# Designing a minibinder for a bacterial pyrophosphokinase

The target is bacterial 2-amino-4-hydroxy-6-hydroxymethyldihydropteridine pyrophosphokinase.

Target sequence: MTQTYLLLGGNVGRREKYLEKARRAIAGWPKSRLQRFSSIRETAPAGGVSKRFFLNQAAALLTDLKPMALLIWAKKTELELGRRRRERWGPREIDIDILLYGDQTIDHPFLQIPHPRLPERPFIKPLLAEAGL

Starting binder sequence: MLSDEEKKKKIKAFKEFISYGLRVSAIKKGGPEAEGLTPEEAEKKAEKYRKRALRAFKILKDDDFDSFDDLADELQ

Here is the predicted structure of the unmutated complex.
């Protein structure tokens, strides 16, 4: 199994509840075992145009899924949790970013590892340390 | 285990899933496909793409998936 690290982010509504739903979904991914996750950290909106805060949590995952299969499951989980159940105000958003996949470097149009946003988001390194990196 | 025809179908579904999934993410971040749209219009567009992506995922099937890993390798 390969040690991987994910970043979970939620930016609407009951943000902690959506992070919990994401963790439960990830725990059900095939060929995978969710190991450890960081504390939850609140950060200001990226880009400066939104006033919504984000909750962020790192997760350590052992997996036999190859990088693209892992990406498929991450995107499927985002899409399922981001579905609107009703025609109501406000988006429901959850982000699952693959930060690291073992010690591999991947430069594919669909997937870059280490994640290119790592150097731009200094709050991530402490969360990765809490997840066991 | 998969026939050539089944592999082609799964490769097409994989490309469709990832493409629409990435486009949903881009719209959410205010990318090019959201330009000139109200928040409501952008949300409707993202929902349309989400449905297309999830439909494509059903073709990929997650059971017994040595082939799923193989499909992922073919796209690298």
């Amino acid at each position: 199994m390969t040690q991987t690290y994910l970043l979970l982010g939620g930016n609407v509504g009951r943000r902690e509840k959506y992070l919990e739903k994401a963790r439960r979904a990830i725990a059900g991914w095939p060929k995978s075992r969710l190991q450890r996750f960081s504390s939850i950290r609140e950060t200001a909106p990226a880009g400066g145009v939104s006033k919504r805060f984000f909750l962020n949590q790192a997760a350590a995952l052992l997996t036999d899924l190859k990088p693209m299969a892992l990406l498929i499951w991450a995107k499927k989980t985002e899409l399922e949790l981001g579905r609107r159940r009703r025609e109501r105000w406000g988006p429901r958003e959850i982000d699952i970013d693959i930060l690291l996949y073992g010690d591999q470097t991947i430069d594919h149009p669909f997937l870059q590892i280490p994640h290119p946003r790592l150097p731009e988001r200094p709050f991530i390194k402490p969360l990765l340390a809490e997840a066991g990196l | 285990m998969l026939s050539d025809e089944e592999k082609k179908k799964k490769i097409k579904a994989f490309k469709e899933f990832i493409s629409y999934g990435l486009r949903v993410s881009a719209i959410k971040k205010g990318g090019p496909e959201a330009e000139g749209l109200t928040p409501e219009e952008a949300e409707k567009k993202a929902e349309k793409y989400r449905k297309r992506a999830l439909r494509a995922f059903k073709i990929l099937k997650d059971d017994d998936f040595d082939s799923f890993d193989d499909l992922a390798d073919e796209l690298q």

Every structure and binding outcome described here is predicted by computation rather than measured.

## Trial 1

What happens on changing the binder's glutamate 43 to leucine and phenylalanine 65 to aspartate? Glu43, in helix 2, grazes target Gly90 and Pro91, while Phe65, in helix 3, has no settled partner.

The pair is predicted to be harmless, and the starting design remains the running best. Leu43 rests against target Pro91 and Asp65 finds no partner. Two other helix 2 contacts disappear, perhaps offsetting the new one.

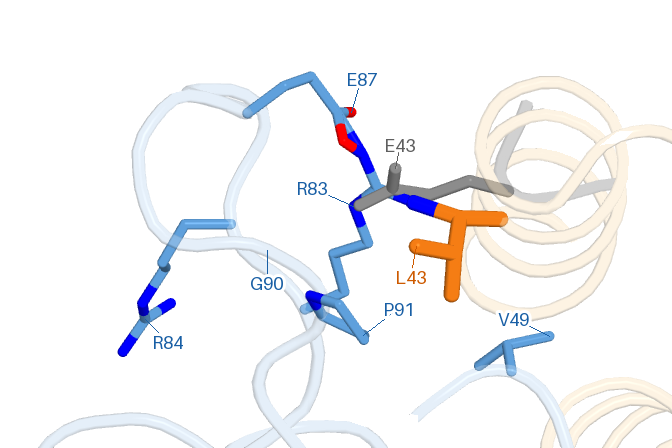
Glutamate 43 to leucine, with the old side chain gray, the new one orange and target residues, including Gly90 and Pro91, blue. Each close-up shows one of several predicted models, with close polar atoms joined by dashes; the text counts only contacts that most of the models share.

## Trial 2

Binder Phe14, in helix 1, lies against target Ile72. What follows from changing phenylalanine 14 to lysine?

The variant is predicted to bind worse and is dropped. Lys14 makes no lasting contact, the binder shifts, and its Phe17 and Ile18 lose target Ile72 and Leu71, respectively. A charged side chain probably suits this nonpolar patch poorly.

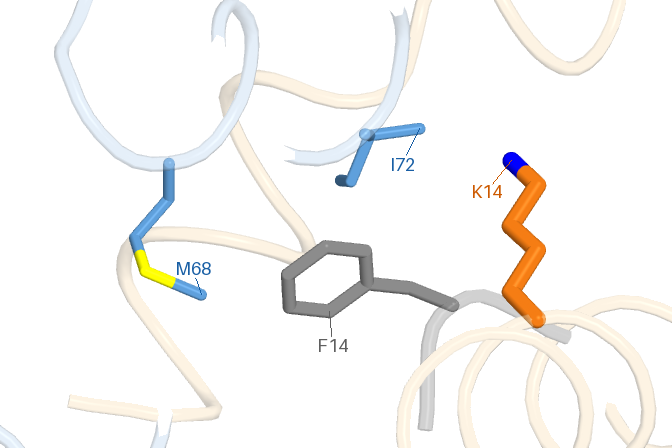
Phenylalanine 14 to lysine, beside target Met68 and Ile72.

## Trial 3

At the binder's tail, Leu75 brushes target His108 and Gln76 leans on it. How does changing leucine 75 to glutamine and glutamine 76 to serine fare?

It scores level with the running best and is not kept. Neither new residue holds on to the target, which suggests that the original tail contacts contribute little.

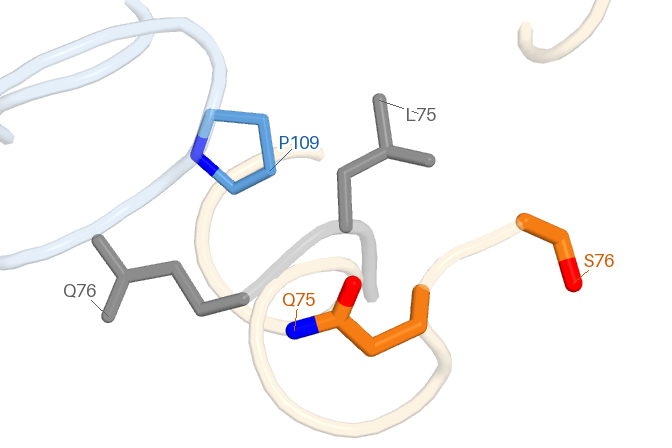
Leucine 75 to glutamine and glutamine 76 to serine near target Pro109, with the old binder laid onto the new pose.

## Trial 4

What about changing aspartate 62 to glutamine and leucine 75 to methionine? The binder's loop residue Asp62 sits against target Trp73, and its Leu75 just reaches target His108.

The predicted effect is neutral, so the running best stands. Gln62 keeps the tryptophan contact, which apparently needs no negative charge, and Met75 has no stable partner.

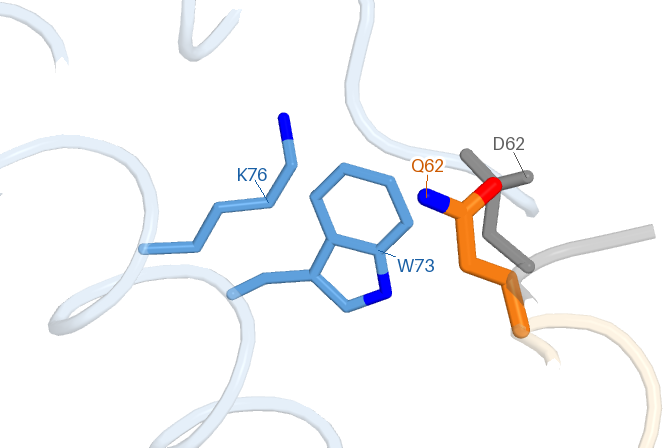
Aspartate 62 to glutamine, with target Trp73 and Lys76.

## Trial 5

Binder Phe17, in helix 1, nestles among target Ile72, Lys75, Lys76 and Leu79, while binder Leu54, in helix 2, meets target Leu79, Glu80 and Arg83. What comes of changing phenylalanine 17 to tryptophan and leucine 54 to lysine?

The pair is computed to be unfavorable and is discarded. No reliable bound arrangement emerges, so new contacts cannot be read. Tryptophan may crowd its site, or lysine may sit badly near target Arg83; the trial cannot separate these possibilities.

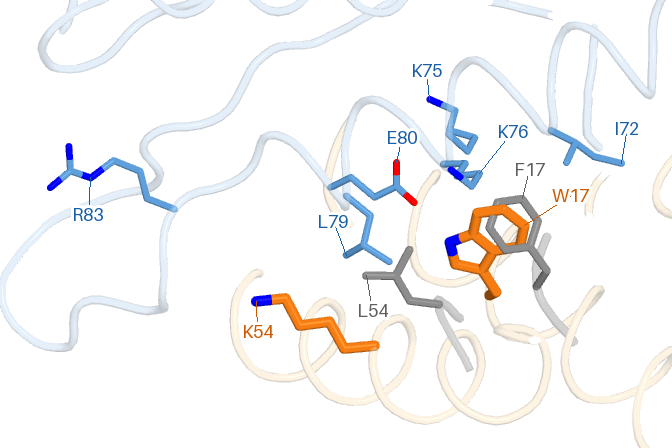
Phenylalanine 17 to tryptophan and leucine 54 to lysine, with target Ile72, Lys75, Lys76, Leu79, Glu80 and Arg83.

## Trial 6

How does the binder respond to changing serine 25 to isoleucine and alanine 53 to isoleucine? Ser25, in helix 1, hydrogen-bonds to target Lys75, and Ala53, in helix 2, skims target Leu79.

The result is a large predicted loss, and neither change is kept. The binder can no longer be placed with confidence. Two bulky, branched side chains may not fit where small ones sit, though either change could be responsible.

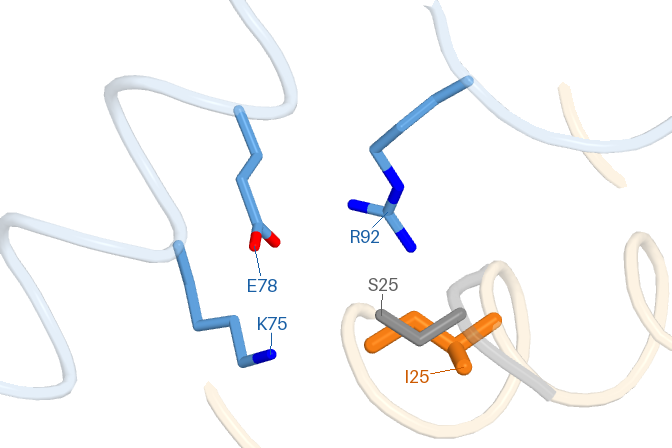
Serine 25 to isoleucine, with target Lys75, Glu78 and Arg92.

## Trial 7

Binder Asp73, in helix 3, has no regular partner, and binder Leu75 lightly touches target His108. What does changing aspartate 73 to lysine and leucine 75 to asparagine do?

It is predicted to be harmless, leaving the running best in place. Lys73 only grazes target His108 and Asn75 engages nothing consistently, so both probably lie too far out to matter.

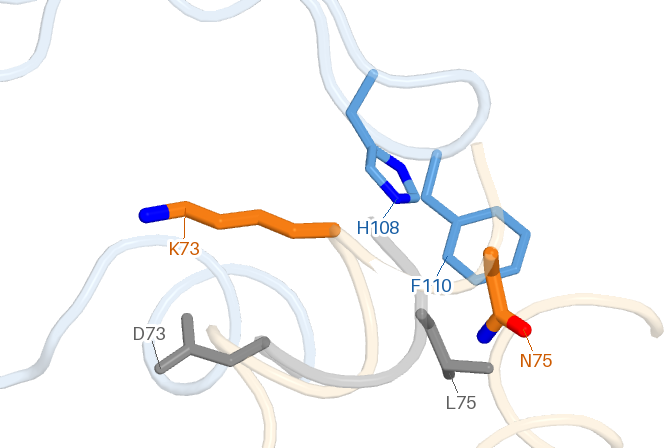
Aspartate 73 to lysine and leucine 75 to asparagine near target His108 and Phe110, with the old binder laid onto the new pose.

## Trial 8

What if the changes are arginine 50 to alanine and leucine 75 to arginine? Binder Arg50, in helix 2, touches target Leu79, Gly82 and Arg83 and hydrogen-bonds to the Leu79 backbone; binder Leu75 brushes target His108.

The variant scores about even with the running best and is set aside. The binder shifts: Ala50 meets target Trp89, Arg75 has no firm contact, and binder Ser25 and Lys28 reach target Arg92. These new contacts may compensate for those lost.

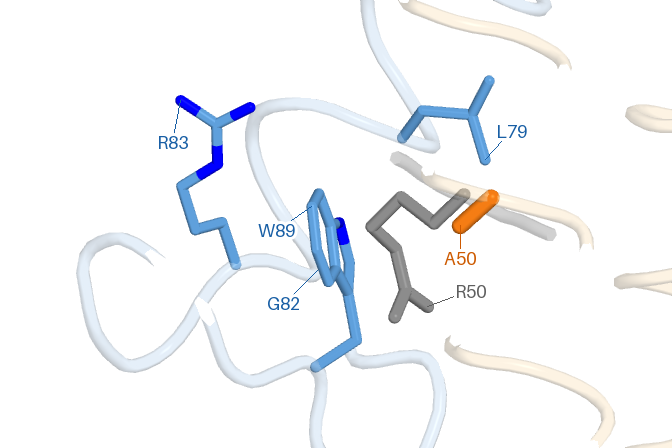
Arginine 50 to alanine, with target Leu79, Gly82, Arg83 and Trp89.

## Trial 9

Binder Lys28, in helix 1, touches target Glu93 and forms a salt bridge with target Asp95; binder Asp69, in helix 3, rests on target Lys66. What results from changing lysine 28 to methionine and aspartate 69 to methionine?

Neither gain nor loss is predicted, and the running best stays. Met28 retains target Glu93, while Met69 meets target Met68. Binder Lys29 takes over the salt bridge, which may cushion the change.

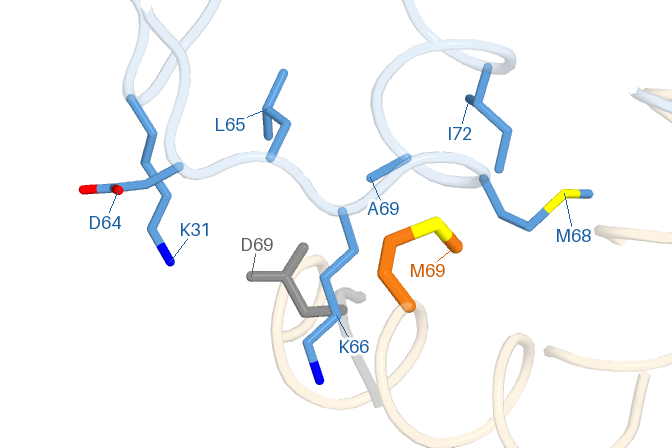
Aspartate 69 to methionine, with target residues including Lys66, Met68 and Ala69.

## Trial 10

What is the effect of changing phenylalanine 17 to aspartate and leucine 75 to valine? The binder's Phe17 ring lies across target Ile72, Lys75, Lys76 and Leu79, while its Leu75 skims target His108.

This variant is predicted to bind far worse and is dropped, with no dependable pose to inspect. Since other replacements at binder position 75 are tolerated, the likelier cause is placing a short, charged side chain where a ring covers nonpolar surface.

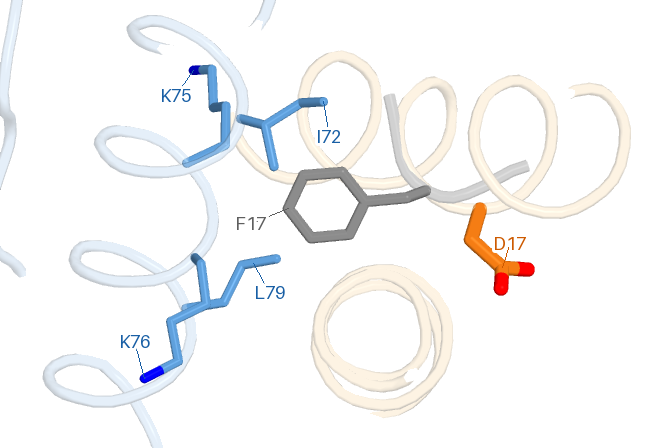
Phenylalanine 17 to aspartate, laid onto the earlier design's pose, with target Ile72, Lys75, Lys76 and Leu79.

## Trial 11

Binder Leu22, in helix 1, makes glancing contact with target Lys75 and Phe110. What happens on changing leucine 22 to aspartate?

The change brings a large predicted gain and gives the new running best. Asp22 forms a salt bridge with target Lys75, which loses its hydrogen bond to binder Ser25. Binder Ile18 also reaches that lysine, and binder Lys29 pairs with target Asp95. Replacing a marginal nonpolar contact with a complementary charge probably drives the gain.

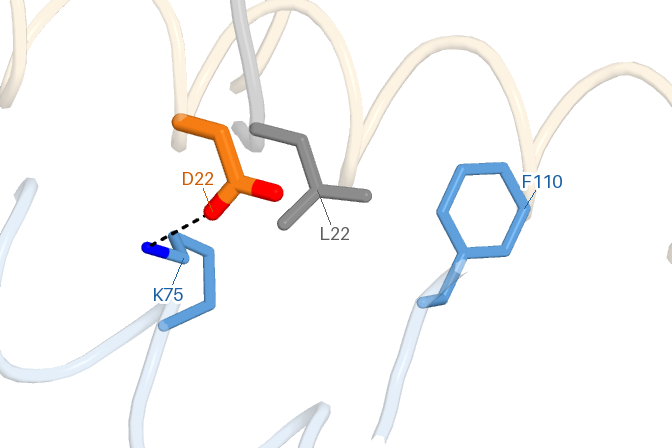
Leucine 22 to aspartate, with target Lys75 and Phe110.

## Trial 12

How does changing aspartate 22 to asparagine and phenylalanine 57 to tyrosine fare? Binder Asp22 holds the salt bridge to target Lys75, and binder Phe57, in helix 2, lies against target Ile72 and Lys76.

The pair is predicted to be helpful, and both changes enter the running best. Asn22 hydrogen-bonds to target Lys75, so a neutral polar partner appears sufficient, and Tyr57 keeps the old ring's partners. These contacts do not explain the gain or show which change supplies it.

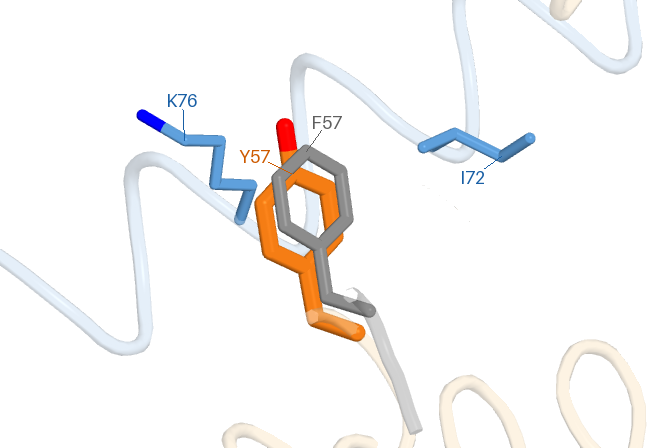
Phenylalanine 57 to tyrosine, with target Ile72 and Lys76.

## Trial 13

Binder Leu54 now touches only target Leu79, and binder Leu75 grazes target His108 and Phe110. What follows from changing leucine 54 to phenylalanine and leucine 75 to isoleucine?

The variant scores above the running best and replaces it. Phe54 spans target Leu79, Glu80 and Arg83. Ile75 settles against target His108 and Phe110, with a backbone hydrogen bond to the histidine. Fuller packing at either site could account for the gain.

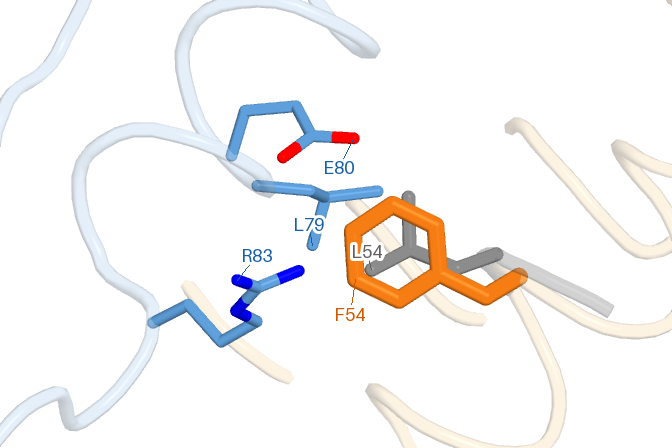
Leucine 54 to phenylalanine, with target Leu79, Glu80 and Arg83.

## Trial 14

What does changing phenylalanine 17 to leucine do? This binder ring still contacts target Ile72, Lys75, Lys76 and Leu79.

The change is computed to be strongly unfavorable and is not kept. Leu17 reaches only target Ile72 and Lys75. Target Leu79 also loses its contact with binder Val24 and its hydrogen bond from binder Arg50, although some contacts form elsewhere. Being nonpolar seems insufficient here without the ring's reach and shape.

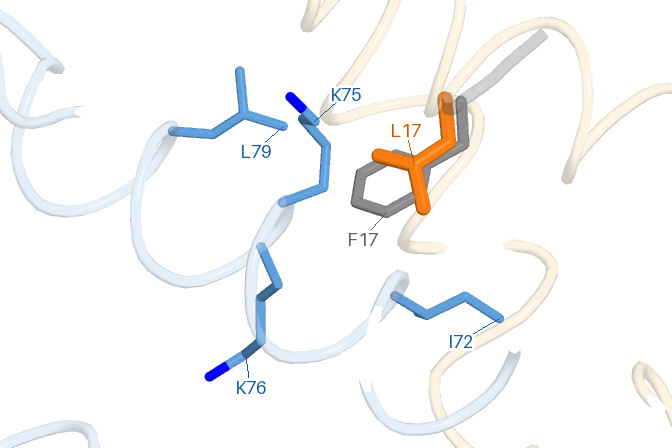
Phenylalanine 17 to leucine, with target Ile72, Lys75, Lys76 and Leu79.

## Trial 15

Binder Glu43 now rests on target Pro91, and binder Ala72, in helix 3, makes a backbone hydrogen bond to target His108. What comes of changing glutamate 43 to threonine and alanine 72 to glycine?

The pair scores far below the running best and is discarded. Thr43 loses hold of the target, Gly72 only brushes the histidine, and binder Asp66 and Asp69 each lose a hydrogen bond. Flexible glycine may loosen helix 3, but the threonine could also contribute.

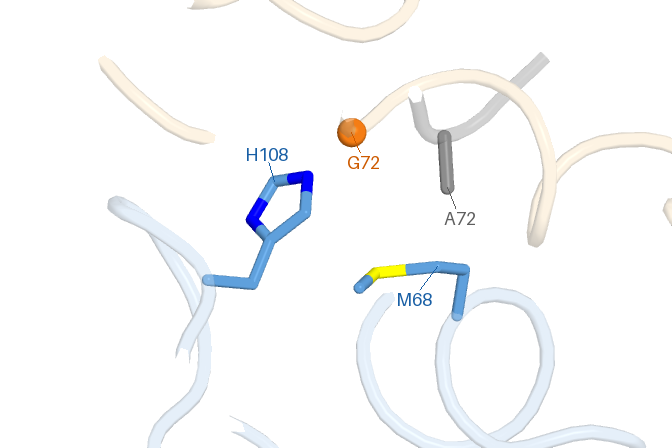
Alanine 72 to glycine, with target Met68 and His108.

## Trial 16

What happens when aspartate 69 to methionine is the only change? Binder Asp69 now lies against target Lys66, Pro67 and Met68 and hydrogen-bonds to the backbone of target Met68 and Ala69.

It is predicted to be very harmful, so the aspartate stays. Met69 touches target Lys66 and Pro67 but makes neither hydrogen bond. Aspartate probably caps the start of the target helix, where backbone amides need partners. In trial 9 it had no such bonds to lose, which may explain why the same change is tolerated there.

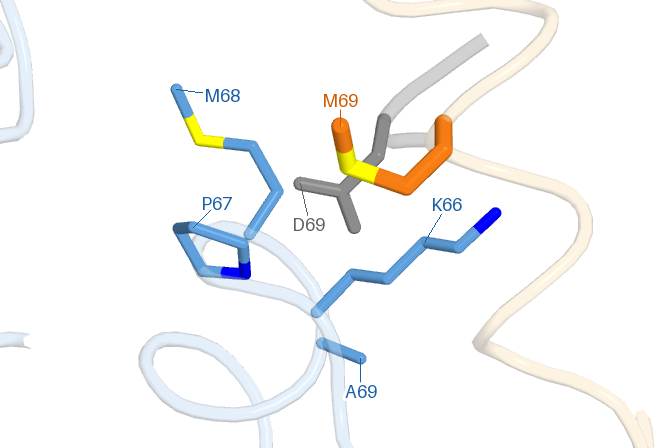
Aspartate 69 to methionine, with target Lys66, Pro67, Met68 and Ala69.

## Trial 17

Binder Lys29, in helix 1, pairs with target Asp95 near the positive target Arg117, and binder Phe65 now covers target Ala69, Ile72 and Trp73. How does changing lysine 29 to arginine and phenylalanine 65 to arginine turn out?

A predicted loss leaves the running best unchanged. Arg29 keeps both charged neighbors, whereas Arg65 has no stable contact and other helix 3 contacts rearrange. Uncovering the nonpolar patch is the likelier cause; in trial 1, where a charge is tolerated at position 65, the ring is not yet engaged.

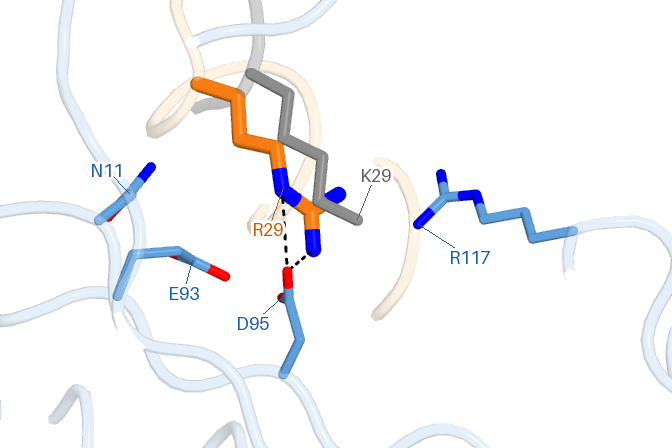
Lysine 29 to arginine, with target Asn11, Glu93, Asp95 and Arg117.

## Trial 18

What about changing lysine 15 to arginine and phenylalanine 65 to leucine? Binder Lys15, in helix 1, leans on target Phe110, and binder Phe65 sits over target Ala69, Ile72 and Trp73.

The variant is predicted to bind worse and is dropped. Both new side chains keep the same partners, so the contacts leave the loss unexplained. Leucine may fill the patch less completely, but an effect of the arginine cannot be excluded.

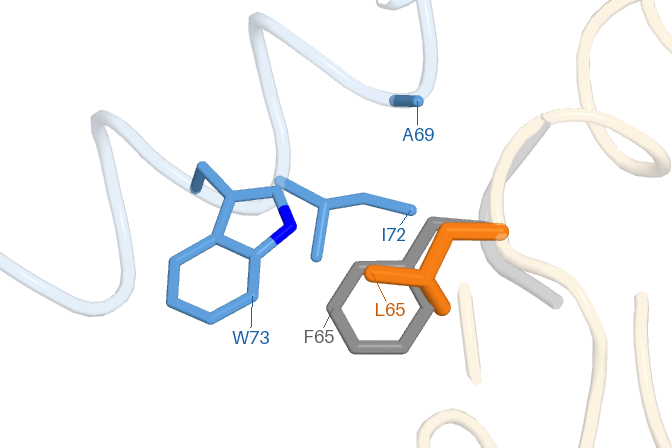
Phenylalanine 65 to leucine, with target Ala69, Ile72 and Trp73.

## The overall best design

The design from trial 13 is the overall best and is predicted to bind far better than the start. It carries leucine 22 to asparagine, leucine 54 to phenylalanine, phenylalanine 57 to tyrosine and leucine 75 to isoleucine.

Final binder sequence: MLSDEEKKKKIKAFKEFISYGNRVSAIKKGGPEAEGLTPEEAEKKAEKYRKRAFRAYKILKDDDFDSFDDLADEIQ

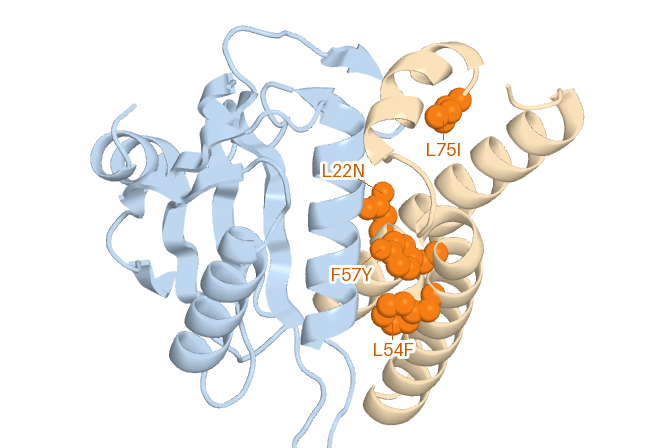
The whole final complex, with the target pale blue, the binder pale orange and side chains that differ from the start as orange spheres.

## What this target wants from a binder

The predictions favor aromatic and nonpolar cover along the target helix around Ile72 and Leu79. The clearest cases are binder Phe17 and Phe14, each tested alone. Binder Phe54, Tyr57 and Phe65 extend that cover, and binder Ile75 reaches target His108 and Phe110, though the evidence for these comes from paired changes.

Around this core, the predictions favor well-placed polar groups: aspartate or asparagine at binder position 22 for target Lys75, and aspartate at binder position 69 for the backbone of target Met68 and Ala69. The better designs also keep a positive side chain near target Asp95.

They disfavor a charge at binder position 14, a smaller side chain at 17, and methionine at 69 once the hydrogen bonds there have formed. Paired changes also suggest avoiding tryptophan at 17 with lysine at 54, added bulk at 25 and 53, glycine at 72 with threonine at 43, and replacing an engaged Phe65. A change tolerated in one design may be costly in another where that residue has gained contacts.